The target is the bacterial gliding motility lipoprotein GldH.

Target sequence: MVNNLFRILIFLIIMISCNEKKLIDKFKDFDQRGWISNTPSIFNFSTKDLDYITNVSLRIKYDIEYPYQNLYYNFNILDSIDTIVKKELNEMILFDEINGKPLGSGISKTFILDEKIIENLTLKKNSSFSIHIYQKMREKNLIGIKSIGVLVKKN

Starting minibinder sequence: MNEELEKMDDIPKEIKVEFLQKLREAKKKAKSEEELYYMARIIADEYAKEGYENLQKRAFKILERVIEE

All structures here are models, and every effect on binding is predicted from them rather than measured.

The first design makes two mutations in the binder, Ile42Lys and Phe60Tyr, and is strongly disfavored by the calculation. Originally, Ile42 on helix 3 rests against the target's Ile98–Gly100 loop, and Phe60 on helix 4 lies against target Glu65. The variant cannot be placed reliably on the target. A charge or a hydroxyl may be costly at these formerly nonpolar positions, but the effects cannot be separated. The starting sequence remains the working design.

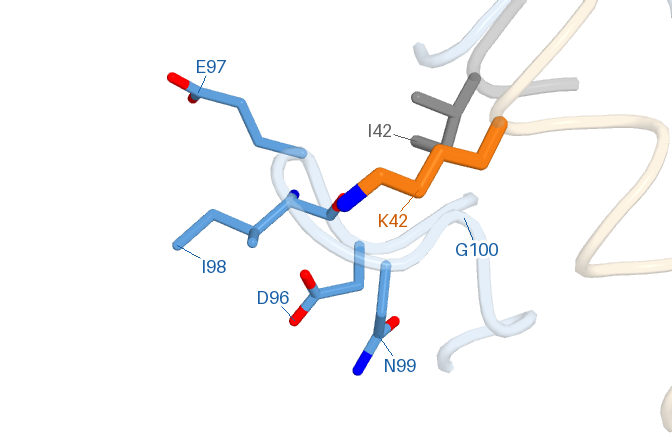
Ile42Lys beside target residues Asp96 to Gly100, with the old side chain gray, the new one orange and the target's residues blue. Here and below, any dashes link polar atoms that lie close in one sampled model; the text goes by what most predictions agree on, which may be fewer bonds.

Asp45Ile with Ala59His outperforms the working design in silico. Asp45 only grazes target Pro67 and Gln69, whereas isoleucine settles against target Glu97, plausibly easing repulsion between the acids. His59 reaches target Pro67, where alanine had no steady partner. Binder Phe60 also gains target Ile64, although binder Tyr37 loses target Glu65 and binder Arg41 loses its hydrogen bond to the backbone of target Tyr68. Either mutation could account for the gain, and both are carried forward.

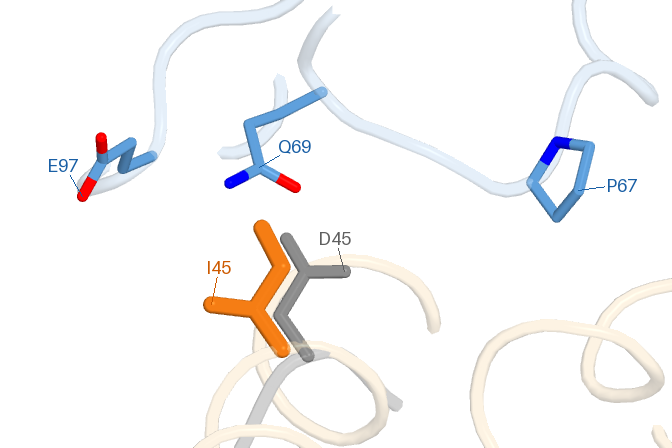
Asp45Ile with target Pro67, Gln69 and Glu97.

A design with Tyr38Met and His59Tyr is much less likely to bind, by the model. Binder Tyr38 had covered target Gly100, Lys101 and Pro102, and no dependable binding arrangement emerges for the variant. Flexible methionine may be a poor substitute for a flat ring, or tyrosine may be too large for the place beside target Pro67.

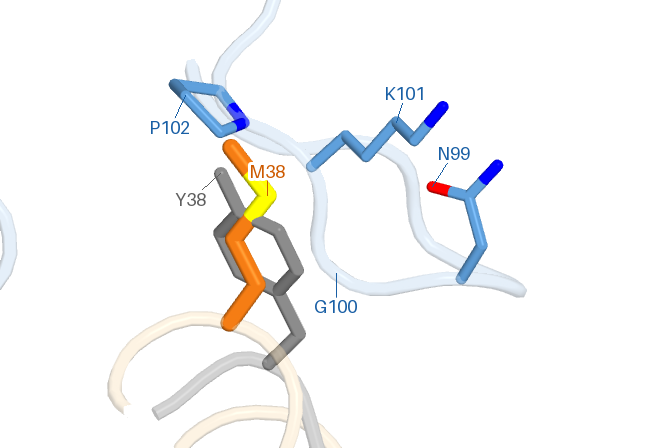
Tyr38Met along target residues Asn99 to Pro102.

Arg41Glu together with Ile45Leu is far inferior by the score. Binder Arg41 donates hydrogen bonds to the backbone of target Ile64, Tyr66 and Pro67 while leaning on target Phe95 and Gly100. The variant's position is uncertain. A carboxylate facing backbone carbonyl oxygens is the likelier problem, though leucine may also fit less well against target Glu97.

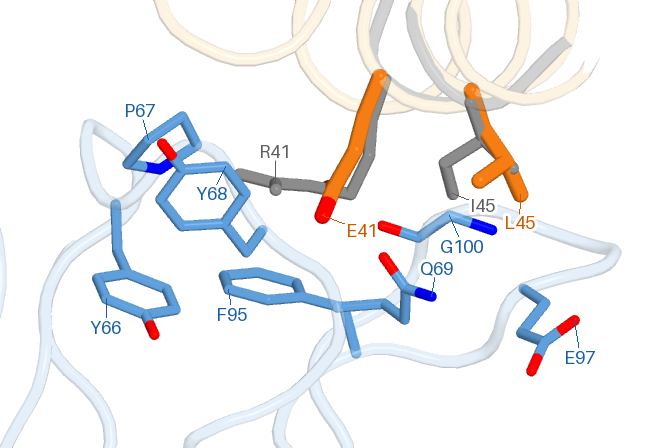
Arg41Glu and Ile45Leu laid onto the earlier design's pose, near target Tyr66 to Gln69, Phe95, Glu97 and Gly100.

The calculation favors Ile42Val, made on its own. Isoleucine at this point touches target Ile98 and Asn99, while valine touches only Asn99, and a salt bridge from binder Glu33 to target Lys109 disappears. These losses do not explain the improvement, though a smaller branched side chain may let the helix sit more comfortably against the loop. Val42 joins the working design.

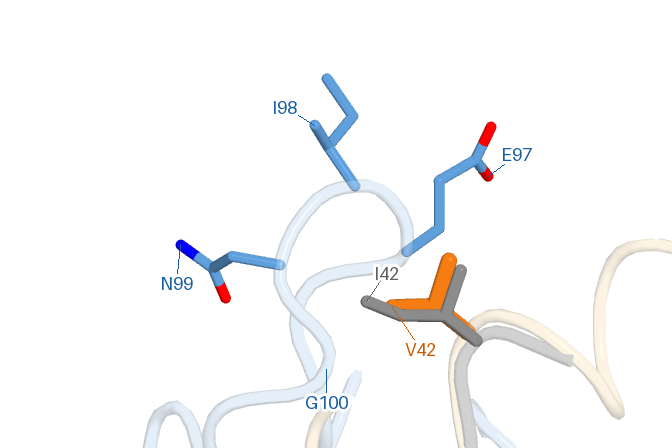
Ile42Val beside target residues Glu97 to Gly100.

With Tyr38Thr and Lys57Asn, the design underperforms badly in silico. The mutations remove the binder's ring from target Gly100–Pro102, along with a lysine that lies against target Tyr68 and forms a salt bridge with target Glu139. The model finds no convincing placement. Both replacements are probably too short to reach all the old partners, and asparagine has no charge to offer.

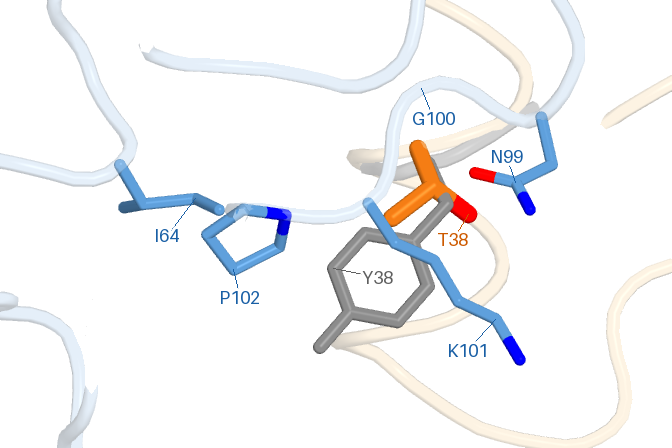
Tyr38Thr with target Ile64 and Asn99 to Pro102.

Arg41Lys combined with Asn54Glu is superior by the score. Lysine keeps the hydrogen bonds to the backbone of target Ile64 and Tyr66 and the contacts with Phe95 and Gly100, giving up only the bond to Pro67. Binder position 54 has no lasting target contact before or after. The slimmer lysine may fit better, or glutamate may stabilize helix 4; the contacts do not decide. Both mutations are kept.

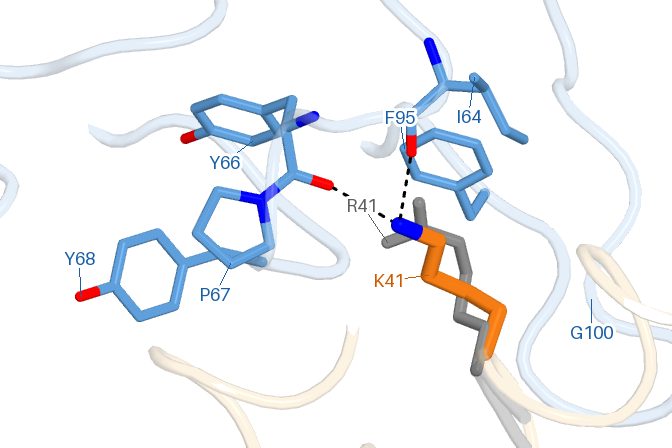
Arg41Lys among target Ile64, Tyr66, Pro67, Tyr68, Phe95 and Gly100.

The next design, Tyr38Asn with Ile45Asn, is heavily disfavored by the calculation. Binder Tyr38 now spans target Ile64 as well as Gly100–Pro102, but asparagine retains only Gly100 and Lys101. Asn45 gains a hydrogen bond to target Gln69 while losing Glu97, and binder Lys41 slips off target Gly100. The new bond apparently cannot repay the lost nonpolar contact.

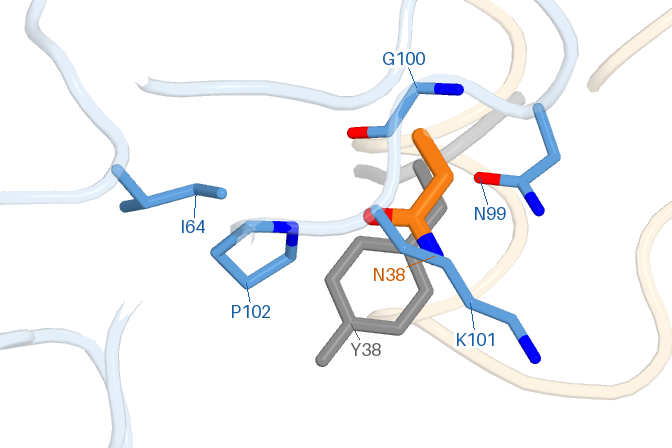
Tyr38Asn with target Ile64 and Asn99 to Pro102.

Lys41Tyr and Val42Thr make the binder far less likely to bind, by the model. No reliable complex is predicted. A rigid ring may not fit where lysine threads past target Phe95 and Gly100, and threonine, though shaped like valine, brings a hydroxyl to the contact with target Asn99. Either could be responsible.

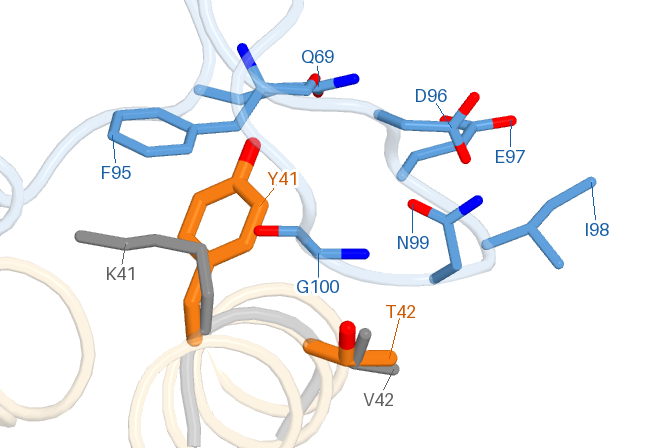
Lys41Tyr and Val42Thr laid onto the earlier design's pose, near target Gln69 and Phe95 to Gly100.

Pairing Lys41Gly with Glu53Tyr gives a design that is greatly inferior by the score. Its placement is again unresolved. Glycine removes the whole side chain that filled the space by target Phe95, and it tends to weaken helices. Tyrosine, meanwhile, cannot reproduce the salt bridge between binder Glu53 and target Arg138.

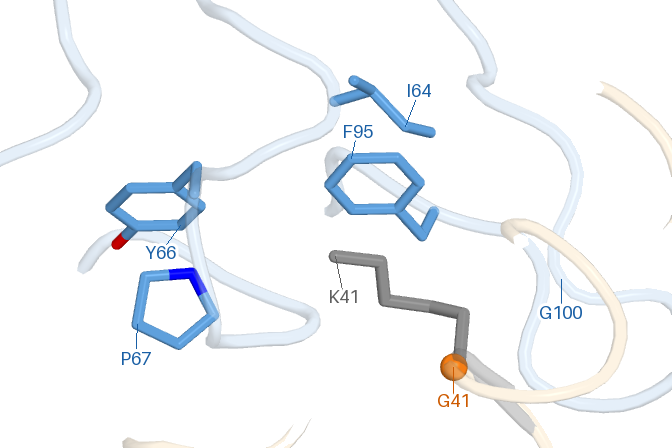
Lys41Gly laid onto the earlier design's pose, with target Ile64, Tyr66, Pro67, Phe95 and Gly100.

Lys41Glu alone underperforms by a wide margin in silico. The variant has no well-defined position on the target, and here the loss belongs to a single mutation. Lysine donates hydrogen bonds to the backbone of target Ile64 and Tyr66, so glutamate probably sets a partly buried negative charge against carbonyl oxygens.

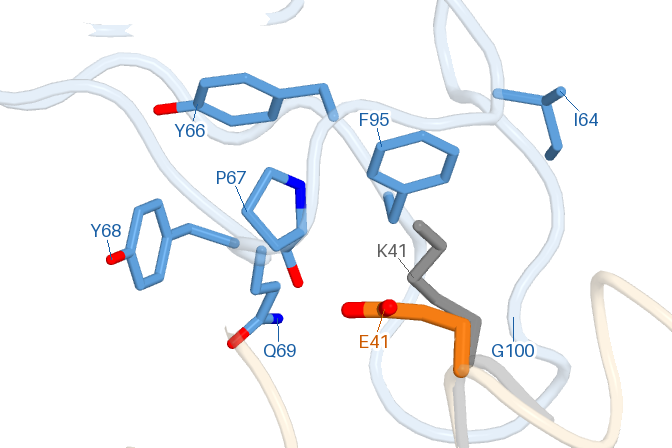
Lys41Glu laid onto the earlier design's pose, with target Ile64, Tyr66 to Gln69, Phe95 and Gly100.

Lys41Met is about as likely to bind as the working design, by the model. Methionine loses the backbone hydrogen bonds but preserves contact with target Phe95 and Gly100. A positive charge is therefore not essential. Filling the space with a long, flexible chain seems to matter more, and methionine may offset the missing bonds by being easier to bury. The working design keeps lysine.

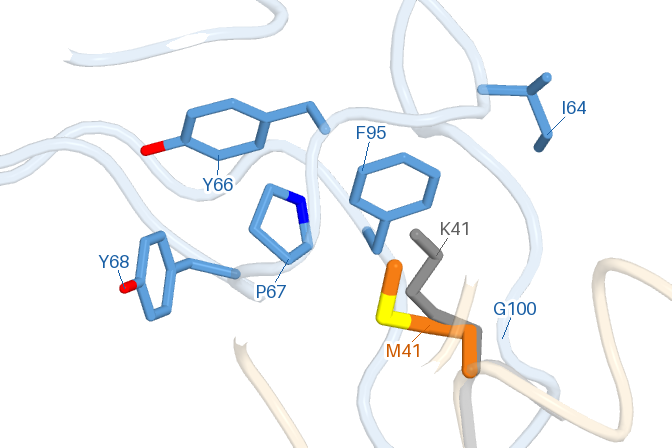
Lys41Met among target Ile64, Tyr66, Pro67, Tyr68, Phe95 and Gly100.

The calculation is essentially indifferent to Tyr38Phe with Ile45Phe. Phe38 retains all of tyrosine's target partners, suggesting that the ring matters more than the hydroxyl. Phe45 adds target Tyr68 and Phe95 to Gln69 and Glu97, while binder Lys41 trades packing against target Gly100 for Ile64. The broader contact brings no net advantage, and neither mutation is adopted.

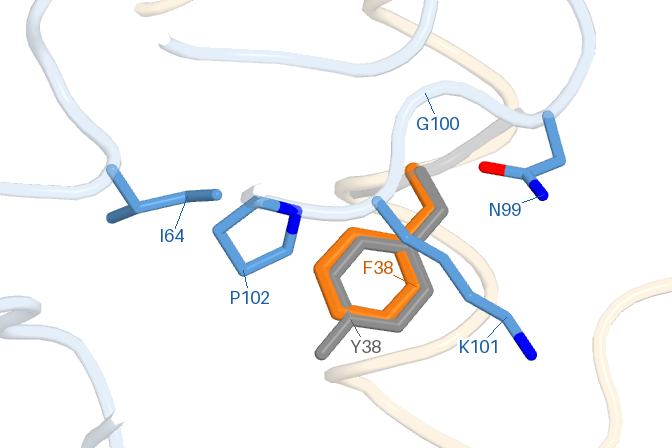
Tyr38Phe with target Ile64 and Asn99 to Pro102.

Gln56Asn, a single mutation on helix 4, is strongly disfavored by the calculation. Binder Gln56 lies against target Tyr68, and with one methylene fewer the binder can no longer be placed with confidence. The amide is unchanged, so shorter reach or asparagine's poorer helix-forming tendency may be the cause.

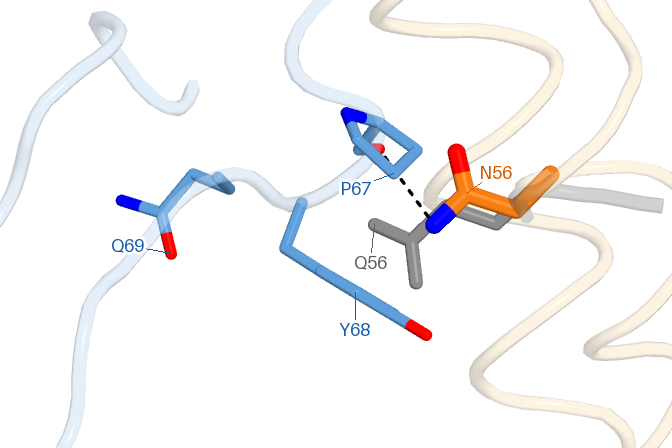
Gln56Asn beside target Pro67, Tyr68 and Gln69.

A design carrying Glu33Tyr and Tyr38Trp is inferior by the score. Binder Glu33 only brushes target Lys109, and tyrosine finds no steady partner there. Trp38 keeps target Gly100 and Lys101 but loses Ile64 and Pro102, while binder Tyr37 loses its hydrogen bond to target Lys109. The larger ring seems to match this surface less well, although the change at 33 may contribute.

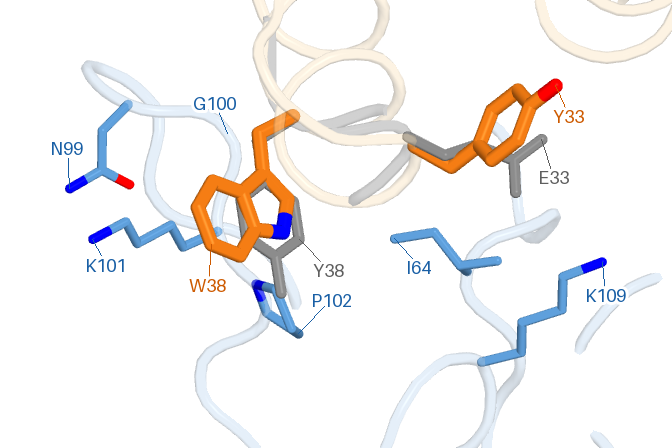
Tyr38Trp and Glu33Tyr with target Ile64, Asn99 to Pro102 and Lys109.

Lys41Arg with Ile67Ala underperforms in silico. Arginine keeps lysine's partners and adds a hydrogen bond to the backbone of target Gly100, but binder Tyr37 loses target Lys109 and binder Tyr38 loses target Ile64. The bulkier group may displace its neighbors, consistent with the earlier gain when lysine came in. Binder position 67 has no steady target contact in either form, yet alanine could weaken the fold, so arginine cannot be blamed alone.

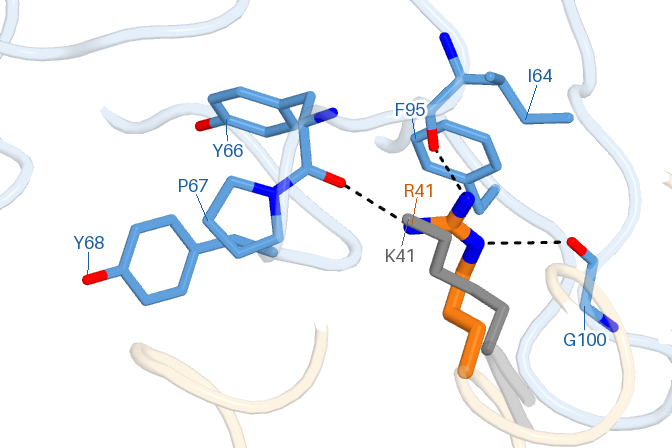
Lys41Arg among target Ile64, Tyr66, Pro67, Tyr68, Phe95 and Gly100.

By the model, Glu33Leu with Gln56Met is less likely to bind. Leu33 gives up the faint contact with target Lys109, while Met56 still rests on target Tyr68. A backbone hydrogen bond from binder Lys41 shifts from target Ile64 to Pro67. These small changes do not clearly explain the decline, though losing the acid near Lys109 or the amide at 56 might matter.

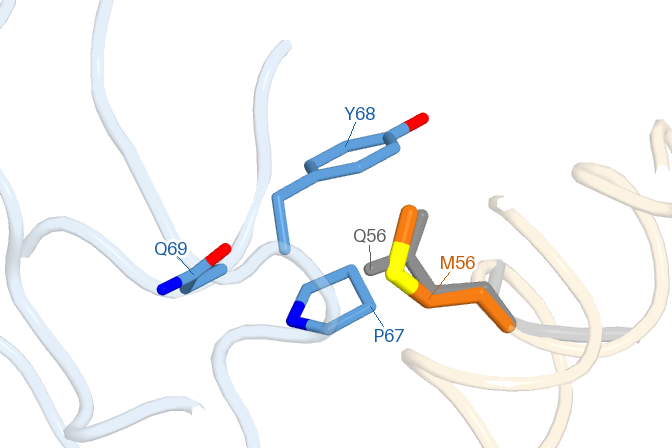
Gln56Met beside target Pro67, Tyr68 and Gln69.

Val42Ile and Phe60His together are far inferior by the score. Isoleucine reaches target Ile98 and Gly100 in addition to Asn99, but it has already fared worse than valine in a direct comparison. His60 stays against target Glu65 and loses Ile64, probably because a smaller, more polar ring suits that hydrophobic side chain poorly. Both mutations may contribute.

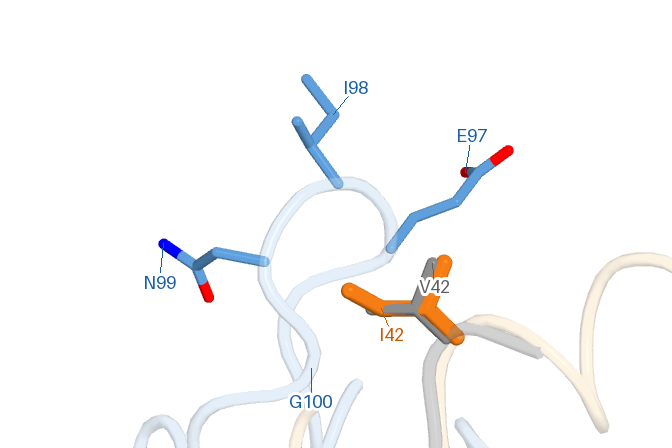
Val42Ile beside target residues Glu97 to Gly100.

The calculation sharply disfavors Tyr37Leu with Gln56Arg. Binder Tyr37 lies against target Ile64 and Lys109 and forms a hydrogen bond to the latter, which a leucine side chain cannot do. Arginine brings bulk and charge to the contact with target Tyr68. With no trustworthy model of this complex, the relative costs remain unknown.

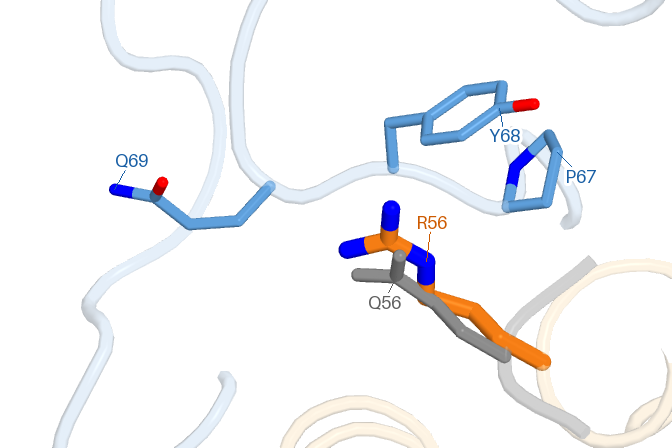
Gln56Arg beside target Pro67, Tyr68 and Gln69.

The best design overall carries Arg41Lys, Ile42Val, Asp45Ile, Asn54Glu and Ala59His. It far outperforms the starting design in silico, and its interface is predicted with confidence.

Final sequence: MNEELEKMDDIPKEIKVEFLQKLREAKKKAKSEEELYYMAKVIAIEYAKEGYEELQKRHFKILERVIEE

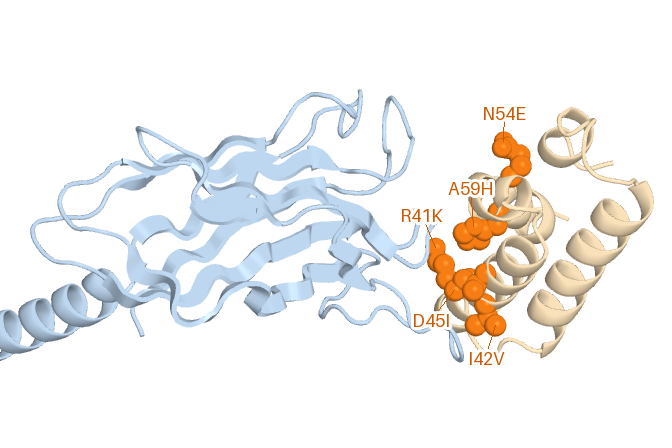
The whole final complex, with the target pale blue, the binder pale orange and the side chains that differ from the start as orange spheres.

The predictions favor a binder that fits helices 3 and 4 closely against the target's loops. On helix 3, position 41 needs a long, flexible side chain beside target Phe95 and Gly100: lysine, which also bonds to the backbone, or methionine. Position 38 suits a tyrosine or phenylalanine ring across target Ile64 and Gly100–Pro102. Position 42 prefers valine to isoleucine against target Asn99, and position 45 appears to suit isoleucine or phenylalanine near target Gln69 and Glu97. Tyr37 links the binder to target Ile64 and Lys109.

On helix 4, the favored arrangement places Gln56 against target Tyr68, His59 against Pro67 and Phe60 against Ile64 and Glu65. Binder Lys49, Glu53 and Lys57 form salt bridges with target Glu97, Arg138 and Glu139, respectively, though none is tested alone. Binder Glu64 lies near target Glu65, a possible repulsion that remains unexplored.

The clearest things to avoid, by the model, are glutamate at 41 and asparagine at 56. Paired mutations also argue, less directly, against glycine or tyrosine at 41, nonaromatic or oversized residues at 38, and polar replacements at 42, 45 and 60. Extra contacts alone do not ensure better predicted binding; the size and polarity of each side chain appear to count for more.